A nanobody against the helical face of Pcc1

A single cysteine sat among the leucines and isoleucines of a largely helical site on transcription factor Pcc1 from a Candidatus Lokiarchaeota archaeon, the target of this nanobody. All the structures and binding effects described here came from computation, and none was measured.

Target sequence: MSEISNYTIESRVKFNFSTSKLCNLSYNSFSPEMRDLDTKRSKTTMEKRDNSLIFTIQATDITAFRASVNDLIMFGKIIDDCMEIINNP

Starting nanobody: QVQLQESGGGLVQAGGSLRLSCKASGIILKNYAVTWYRQAPGKERELVALILSEELADTVDSVKGRFTISRDNVQNTVYLEMNNLKPEDTAVYYCNAMHKLRALEYWGQGTQVTVSS

Computed backbone of the complex, before any changes:
């Protein structure tokens, strides 16, 4: 469970969705691949809570952290585009 | 070597139809969010359509009901079917592929669509 002795950096990022449908579809689209992101120097986990996806990054150093953040930023771009397209009331 | 190749553009009269294709090599499009953008002369590039999965595929409001995005995993190709075309749809259309969870992004070269009135 706890890996504090193995990580020097921990960050949480919350992406809020306007609808539960988009949140669920996004979660289901990415959930199986999250286990493949872990490395010896960085772990990223994703959990769904209400209409949000919460990502936790635990990294051993700033270089590994930056790489994981870059990945998360690209995921955020996809979420933004989905929101622009799908959430038109 | 990764390549996205757009095709299917051309000149068509208003009310007509075209089907754009974005064929990929070097990557498997199923693992990517695939987006169509367009850029008219003197305008900024704008989002047109996105497909992340069969359940999450749609277009922006301005083309809703006229354009449809789809994916053929056997052909490793994403399509943009454009119906009831209007002169304001005239633009260069670009295919973009962004890996779902990695910072990997690829662009096609674009295909010209011209709609005459």

Residues were numbered sequentially along each chain, not by an antibody scheme. In the starting model, the binder's CDR2 loop placed L50 and L56 against that cysteine, target C82, while CDR3 reached target residues F30, L37, D71 and M74, among others. A33 in CDR1 and a few framework residues completed the interface. Each variant was made from the best design so far.

Variant 1. L52K with H99R left the binder's predicted hold on the target far looser than at the start. Binder L52, in CDR2, had rested against target S29, F30 and I78, whereas H99, in CDR3, only grazed I78. The variant could not be placed reliably. Bringing a charged lysine to a mostly nonpolar patch may have been costly, but the two mutations were not separated. Neither was kept.

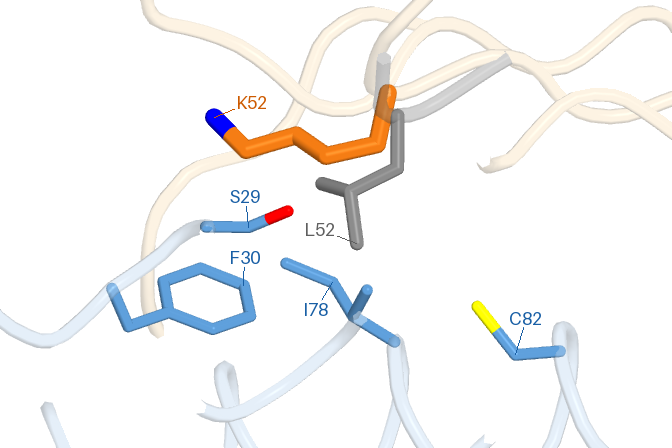
L52K laid onto the earlier design's pose, with the old side chain in gray, the new one in orange, and target S29, F30, I78 and C82 in blue. Dashes in these pictures mark polar contacts in a single prediction; the discussion ignores those that don't recur across predictions.

Variant 2. According to the prediction, the A33V and L50Y variant bound far worse than the starting design. Binder A33 had touched target I78, and L50 had lain against D81, C82 and I85. Both replacements were larger, so crowding was plausible, although no dependable structure emerged to show it. The pair was dropped.

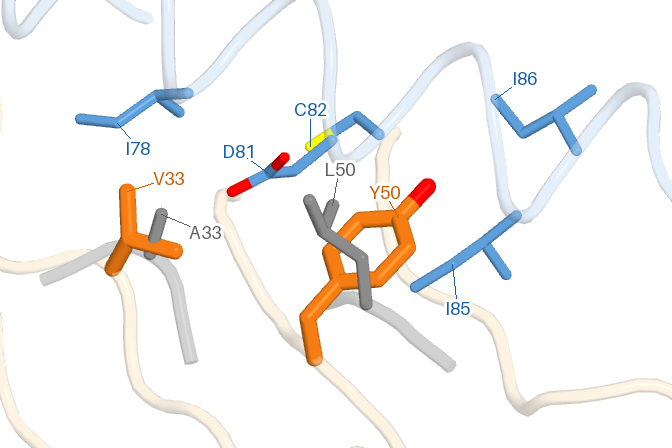
L50Y and A33V beside target I78, D81, C82, I85 and I86.

Variant 3. In this binder, M98R boosted predicted binding. The CDR3 arginine retained methionine's contacts with target M74, K77 and I78 and added a salt bridge to D81. Its long hydrocarbon stem could stand in for methionine, and the new charge pair apparently outweighed the nearby positive charge of target K77. Elsewhere, binder K100 gained a hydrogen bond to the backbone of target S29, while binder Y37 lost its bond to K77 and E105 left M74. This became the best design so far.

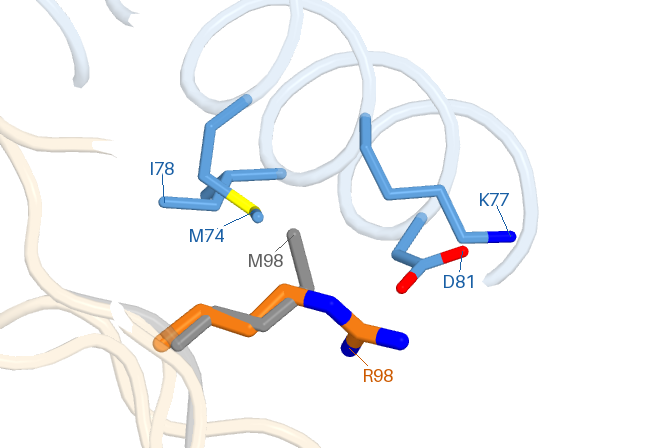
M98R among target M74, K77, I78 and D81.

Variant 4. With K100L, the binder was expected to bind far less strongly. This CDR3 lysine had touched target F30 and hydrogen-bonded to the backbone of S29. A leucine side chain could not make that bond, and its branched shape may have fitted poorly, but without a trustworthy pose the cause stayed uncertain. Lysine was retained.

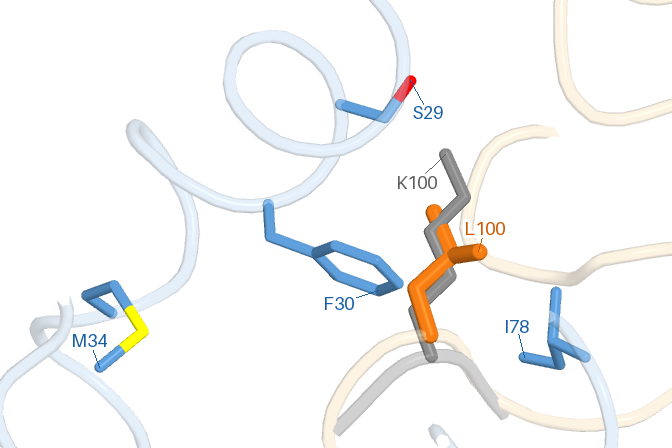
K100L near target S29, F30, M34 and I78.

Variant 5. L52R with K100P loosened the modelled hold relative to the best design so far. Binder position 52 exchanged contacts with target S29 and I78 for contact with F30 and a salt bridge to E33. P100 still touched target F30 but lacked the hydrogen bond to S29. The new salt bridge seemingly could not repay the lost interactions, or perhaps the constraint that proline placed on the loop. Both mutations were discarded.

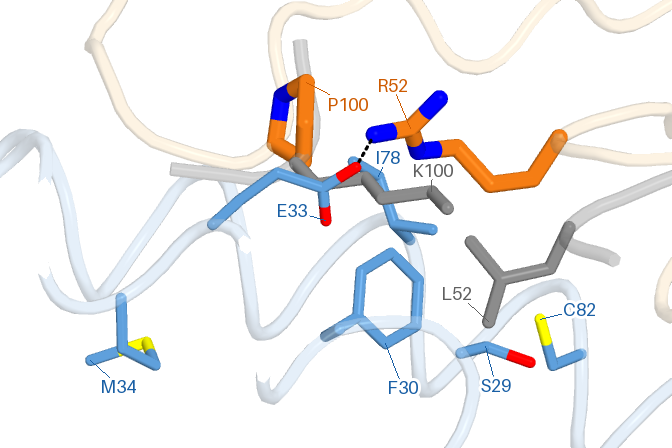
K100P and L52R with target residues including S29, F30, E33 and I78.

Variant 6. The A33P and S53W variant was predicted to bind worse. Binder A33 had contacted target I78, while S53, in CDR2, only brushed S29. Proline could have strained the backbone, or tryptophan could have lacked room, but the complex was too uncertain to tell. Neither went forward.

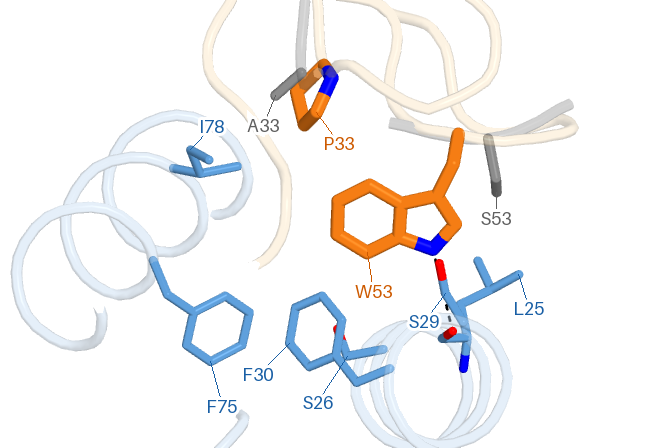
S53W and A33P near target L25, S26, S29, F30, F75 and I78.

Variant 7. Together, N31H and D58I did not appreciably alter computed binding. In CDR1, binder position 31 traded contact with target M34 for a hydrogen bond to E33. In CDR2, I58 reached target C82, I85 and I86, where aspartate had met only I85, but binder L56 lost C82. The added contacts brought no net gain, possibly because they partly replaced existing ones, and the pair was not adopted.

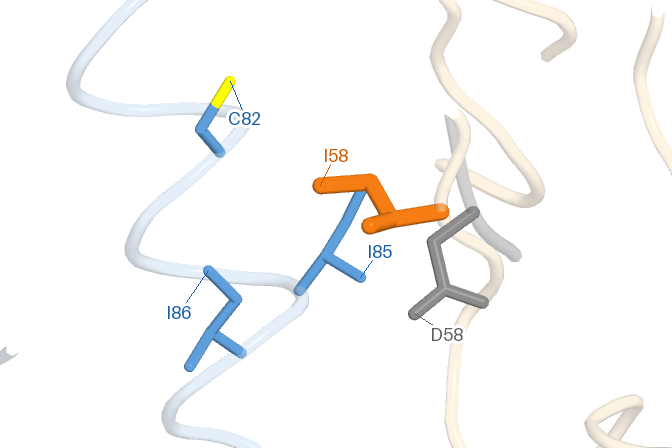
D58I beside target C82, I85 and I86.

Variant 8. When the binder carried L52Y and D58L, it was predicted to bind more strongly. Y52 kept the contacts with target S29 and I78 and extended to I79. L58 added target C82 and I86 to the existing contact with I85. Both side chains plausibly covered more nonpolar surface, though neither could be credited alone. Meanwhile, binder E55 lost target L25, L56 lost C82, and K100 lost its bond to S29. Both mutations joined M98R in the best design so far.

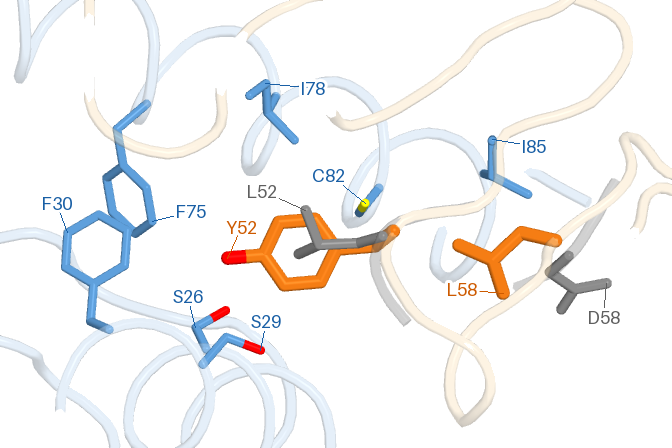
L52Y and D58L with target residues including S29, F30, I78, C82 and I85.

Variant 9. R98Q left the computed hold looser. Glutamine still lay against target M74 and K77 and made a hydrogen bond to the M74 backbone, but it gave up I78 and the salt bridge to D81. Binder R102 also lost its contacts with target D36 and L37. Arginine had now outperformed two neutral side chains here, suggesting that its pairing with D81 mattered. R98 stayed.

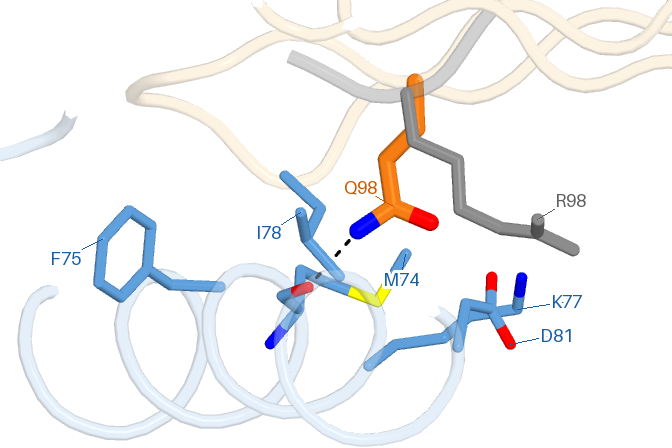
R98Q among target M74, F75, K77, I78 and D81.

Variant 10. According to the prediction, the V34L and L101F variant bound far better than the best design so far. In CDR3, F101 kept leucine's contacts with target F30 and E33 and exchanged L37 for S29. Binder position 34, in CDR1, had no steady target contact before or after. Further away, binder Y52 gained target L22, and E55 gained contact with L25 and a backbone hydrogen bond to K21. An aromatic ring may have suited target F30, and L34 may have adjusted the loops from within, but their contributions were not isolated. Both were carried forward.

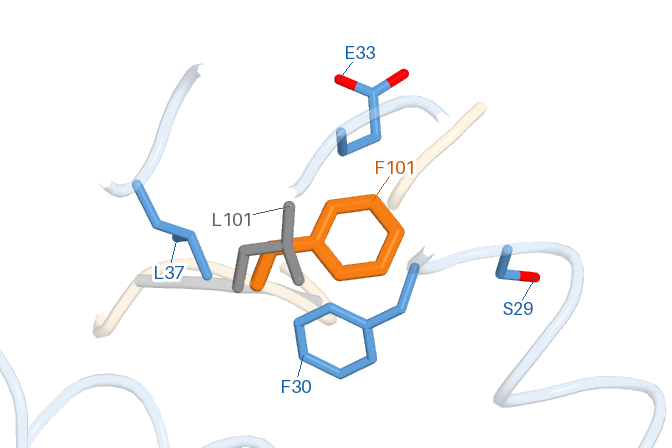
L101F beside target S29, F30, E33 and L37.

Variant 11. E54D made no appreciable difference to predicted binding. This CDR2 mutation shortened the side chain while preserving its negative charge, and neither residue held a steady contact with the target. E54 remained.

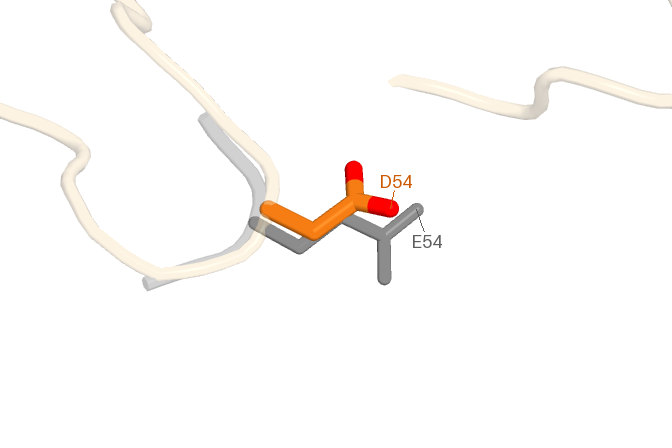
E54D, with no target residue close enough to be drawn.

Variant 12. Given K30R and E54D together, the binder was expected to bind about as strongly as before. Binder position 30, in CDR1, resembled position 54 in having no lasting target contact with either side chain. Charge-preserving swaps at such positions presumably changed little that the target encountered. Neither was retained.

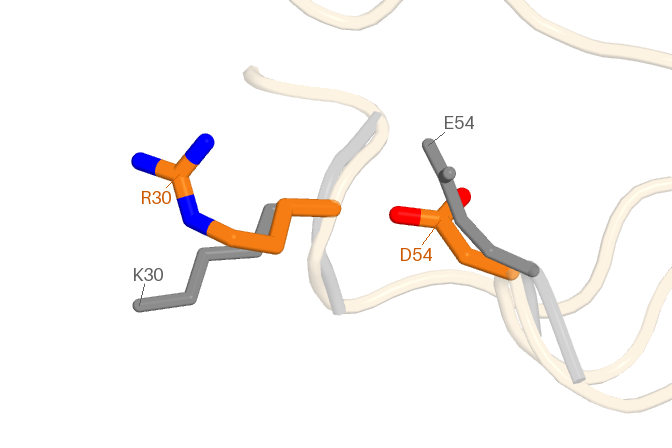
K30R and E54D, with no target residue near enough to appear.

Variant 13. T59S left the modelled hold about as it was. Threonine and serine at this CDR2 position both only skimmed target I85, so the methyl group that distinguished them appeared to contribute little. The design kept T59.

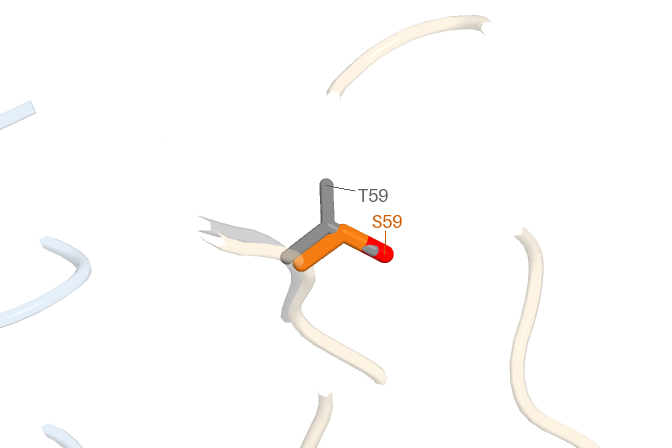
T59S, with no target residue within drawing distance.

Variant 14. The R102G variant was computed to bind far worse. This CDR3 arginine had leaned on target L37 and hydrogen-bonded to the backbone of D36, whereas glycine merely grazed M74. The binder shifted, and its Y52 lost contact with target L22 and L25 and a hydrogen bond to S26, although other contacts formed. R102 may therefore have been an anchor that helped to position even CDR2, though glycine's flexibility could also have contributed. The mutation was rejected.

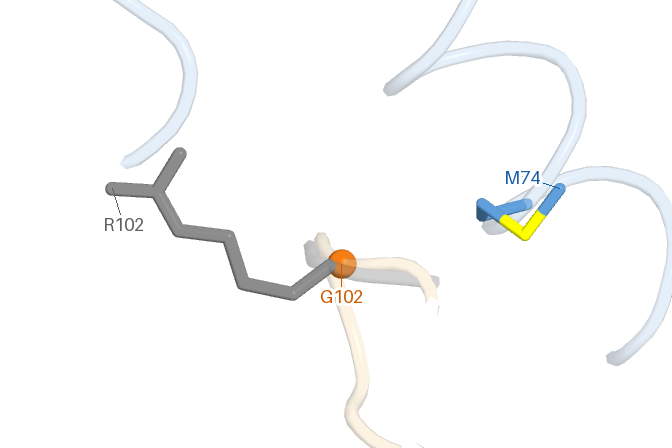
R102G near target M74, with the old binder laid onto the new pose.

Variant 15. In this binder, Y52F with S53M greatly reduced predicted binding. Y52 had contacted target L22, L25, S26, I78, I79 and C82. Phenylalanine kept most of these neighbours, exchanging L25 for F30, but had no hydroxyl to bond with S26. M53 pressed against target L25 and S29, where serine had scarcely reached L25, and binder E55 lost its backbone bond to K21. Either the missing hydroxyl or the bulkier neighbour could have been responsible. Both mutations were set aside.

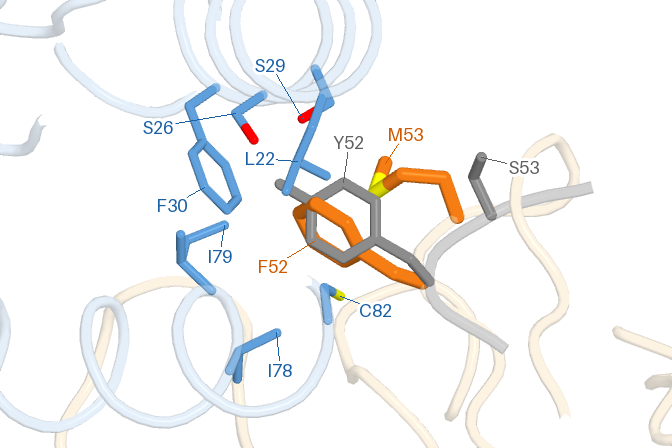
Y52F and S53M with target residues including L22, S26, S29, F30 and I78.

Variant 16. With L56G and F101W, the binder was predicted to bind far less strongly. Binder L56 had covered target L25, and F101 had fitted against S29, F30 and E33. No reliable arrangement was found for the variant, so lost nonpolar contact in CDR2 and an oversized ring in CDR3 remained only possible explanations. Neither mutation was kept.

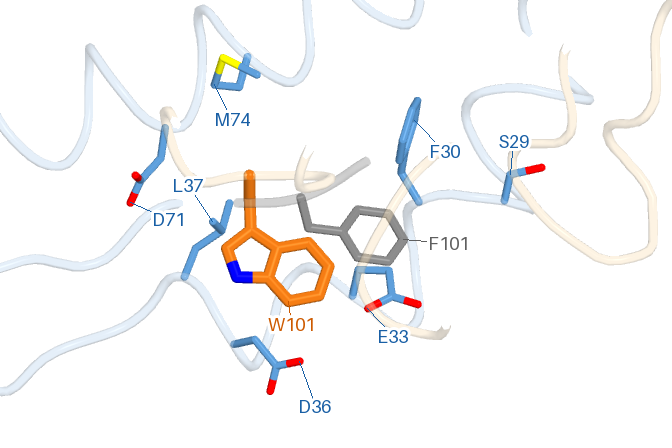
F101W near target residues including S29, F30, E33, L37 and M74.

Variant 17. K100Y with F101T made the predicted hold far looser. Binder K100 by now touched the target only lightly, and tyrosine likewise just brushed F30, F75 and I78. T101 kept contact with target F30 and formed a hydrogen bond to E33, but lost the ring's packing against S29 and E33. Binder Y52 also lost target L22. A small polar residue may have been a poor substitute for the ring, though position 100 could have shared the blame. The pair was dropped.

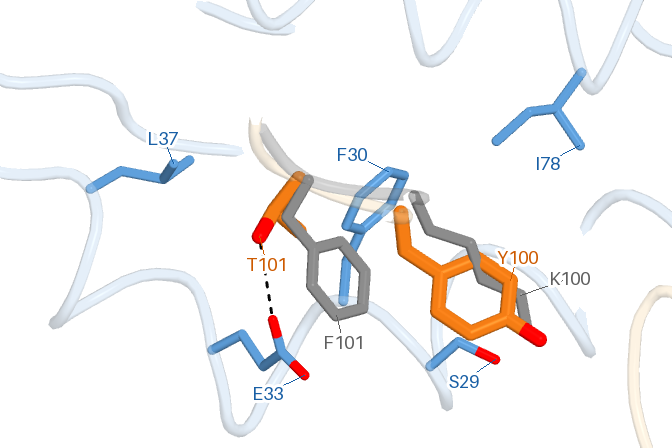
F101T and K100Y beside target S29, F30, E33, L37 and I78.

Variant 18. According to the prediction, the L50F and T59L variant bound far worse. Binder L50 had touched only target C82, whereas F50 also met I78, D81 and I85. Position 59 still only skimmed I85. The binder moved, however, and its Y52 turned from target L22, L25 and the S26 hydrogen bond toward S29, F30 and E33. The larger ring at position 50 may have won local contacts at the expense of the overall fit. Neither mutation was adopted.

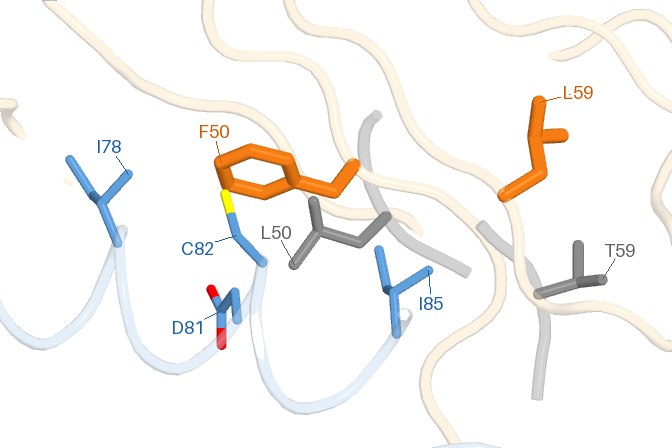
L50F and T59L near target I78, D81, C82 and I85.

The best design overall was variant 10, which carried V34L, L52Y, D58L, M98R and L101F. It was predicted to bind far better than the starting nanobody, and its interface was modelled with confidence.

Final sequence: QVQLQESGGGLVQAGGSLRLSCKASGIILKNYALTWYRQAPGKERELVALIYSEELALTVDSVKGRFTISRDNVQNTVYLEMNNLKPEDTAVYYCNARHKFRALEYWGQGTQVTVSS

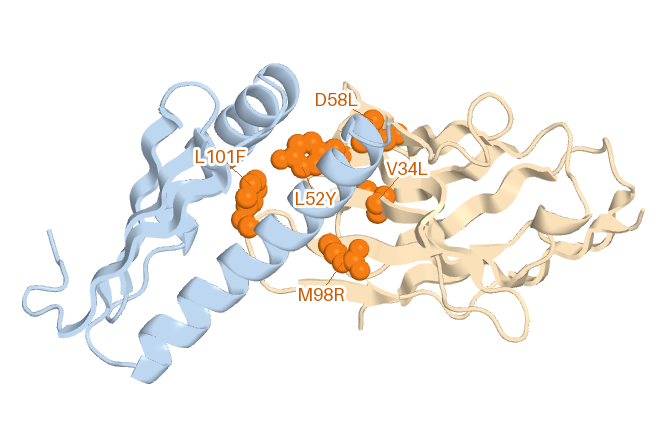
The whole final complex, with the target in pale blue, the binder in pale orange and the side chains that differ from the start as orange spheres.

For this target, the predictions favored a binder that covered the nonpolar helical surface and secured it with a few well-placed polar interactions. In CDR2, that meant tyrosine at 52, with its ring against target L22, L25, I78, I79 and C82 and a hydrogen bond to S26. Around it, leucines at 50, 56 and 58 covered target L25, C82, I85 and I86. In CDR3, it meant arginine at 98 to pair with target D81, phenylalanine at 101 against F30, and arginine at 102 to reach D36 and L37. Single mutations supported both arginines and the retention of lysine over leucine at 100, whereas Y52 with L58, and F101 with L34, earned their places only as pairs.

The predictions disfavored a neutral residue at binder position 98 and removal of the side chain at 102. With the caution due to paired mutations, they also argued against positive charge at 52, larger residues at 33, 50 and 53, glycine at 56, and tryptophan or threonine at 101. Conservative swaps at 30, 54 and 59 offered little, and extra contacts brought no predicted benefit when the rest of the interface shifted out of place.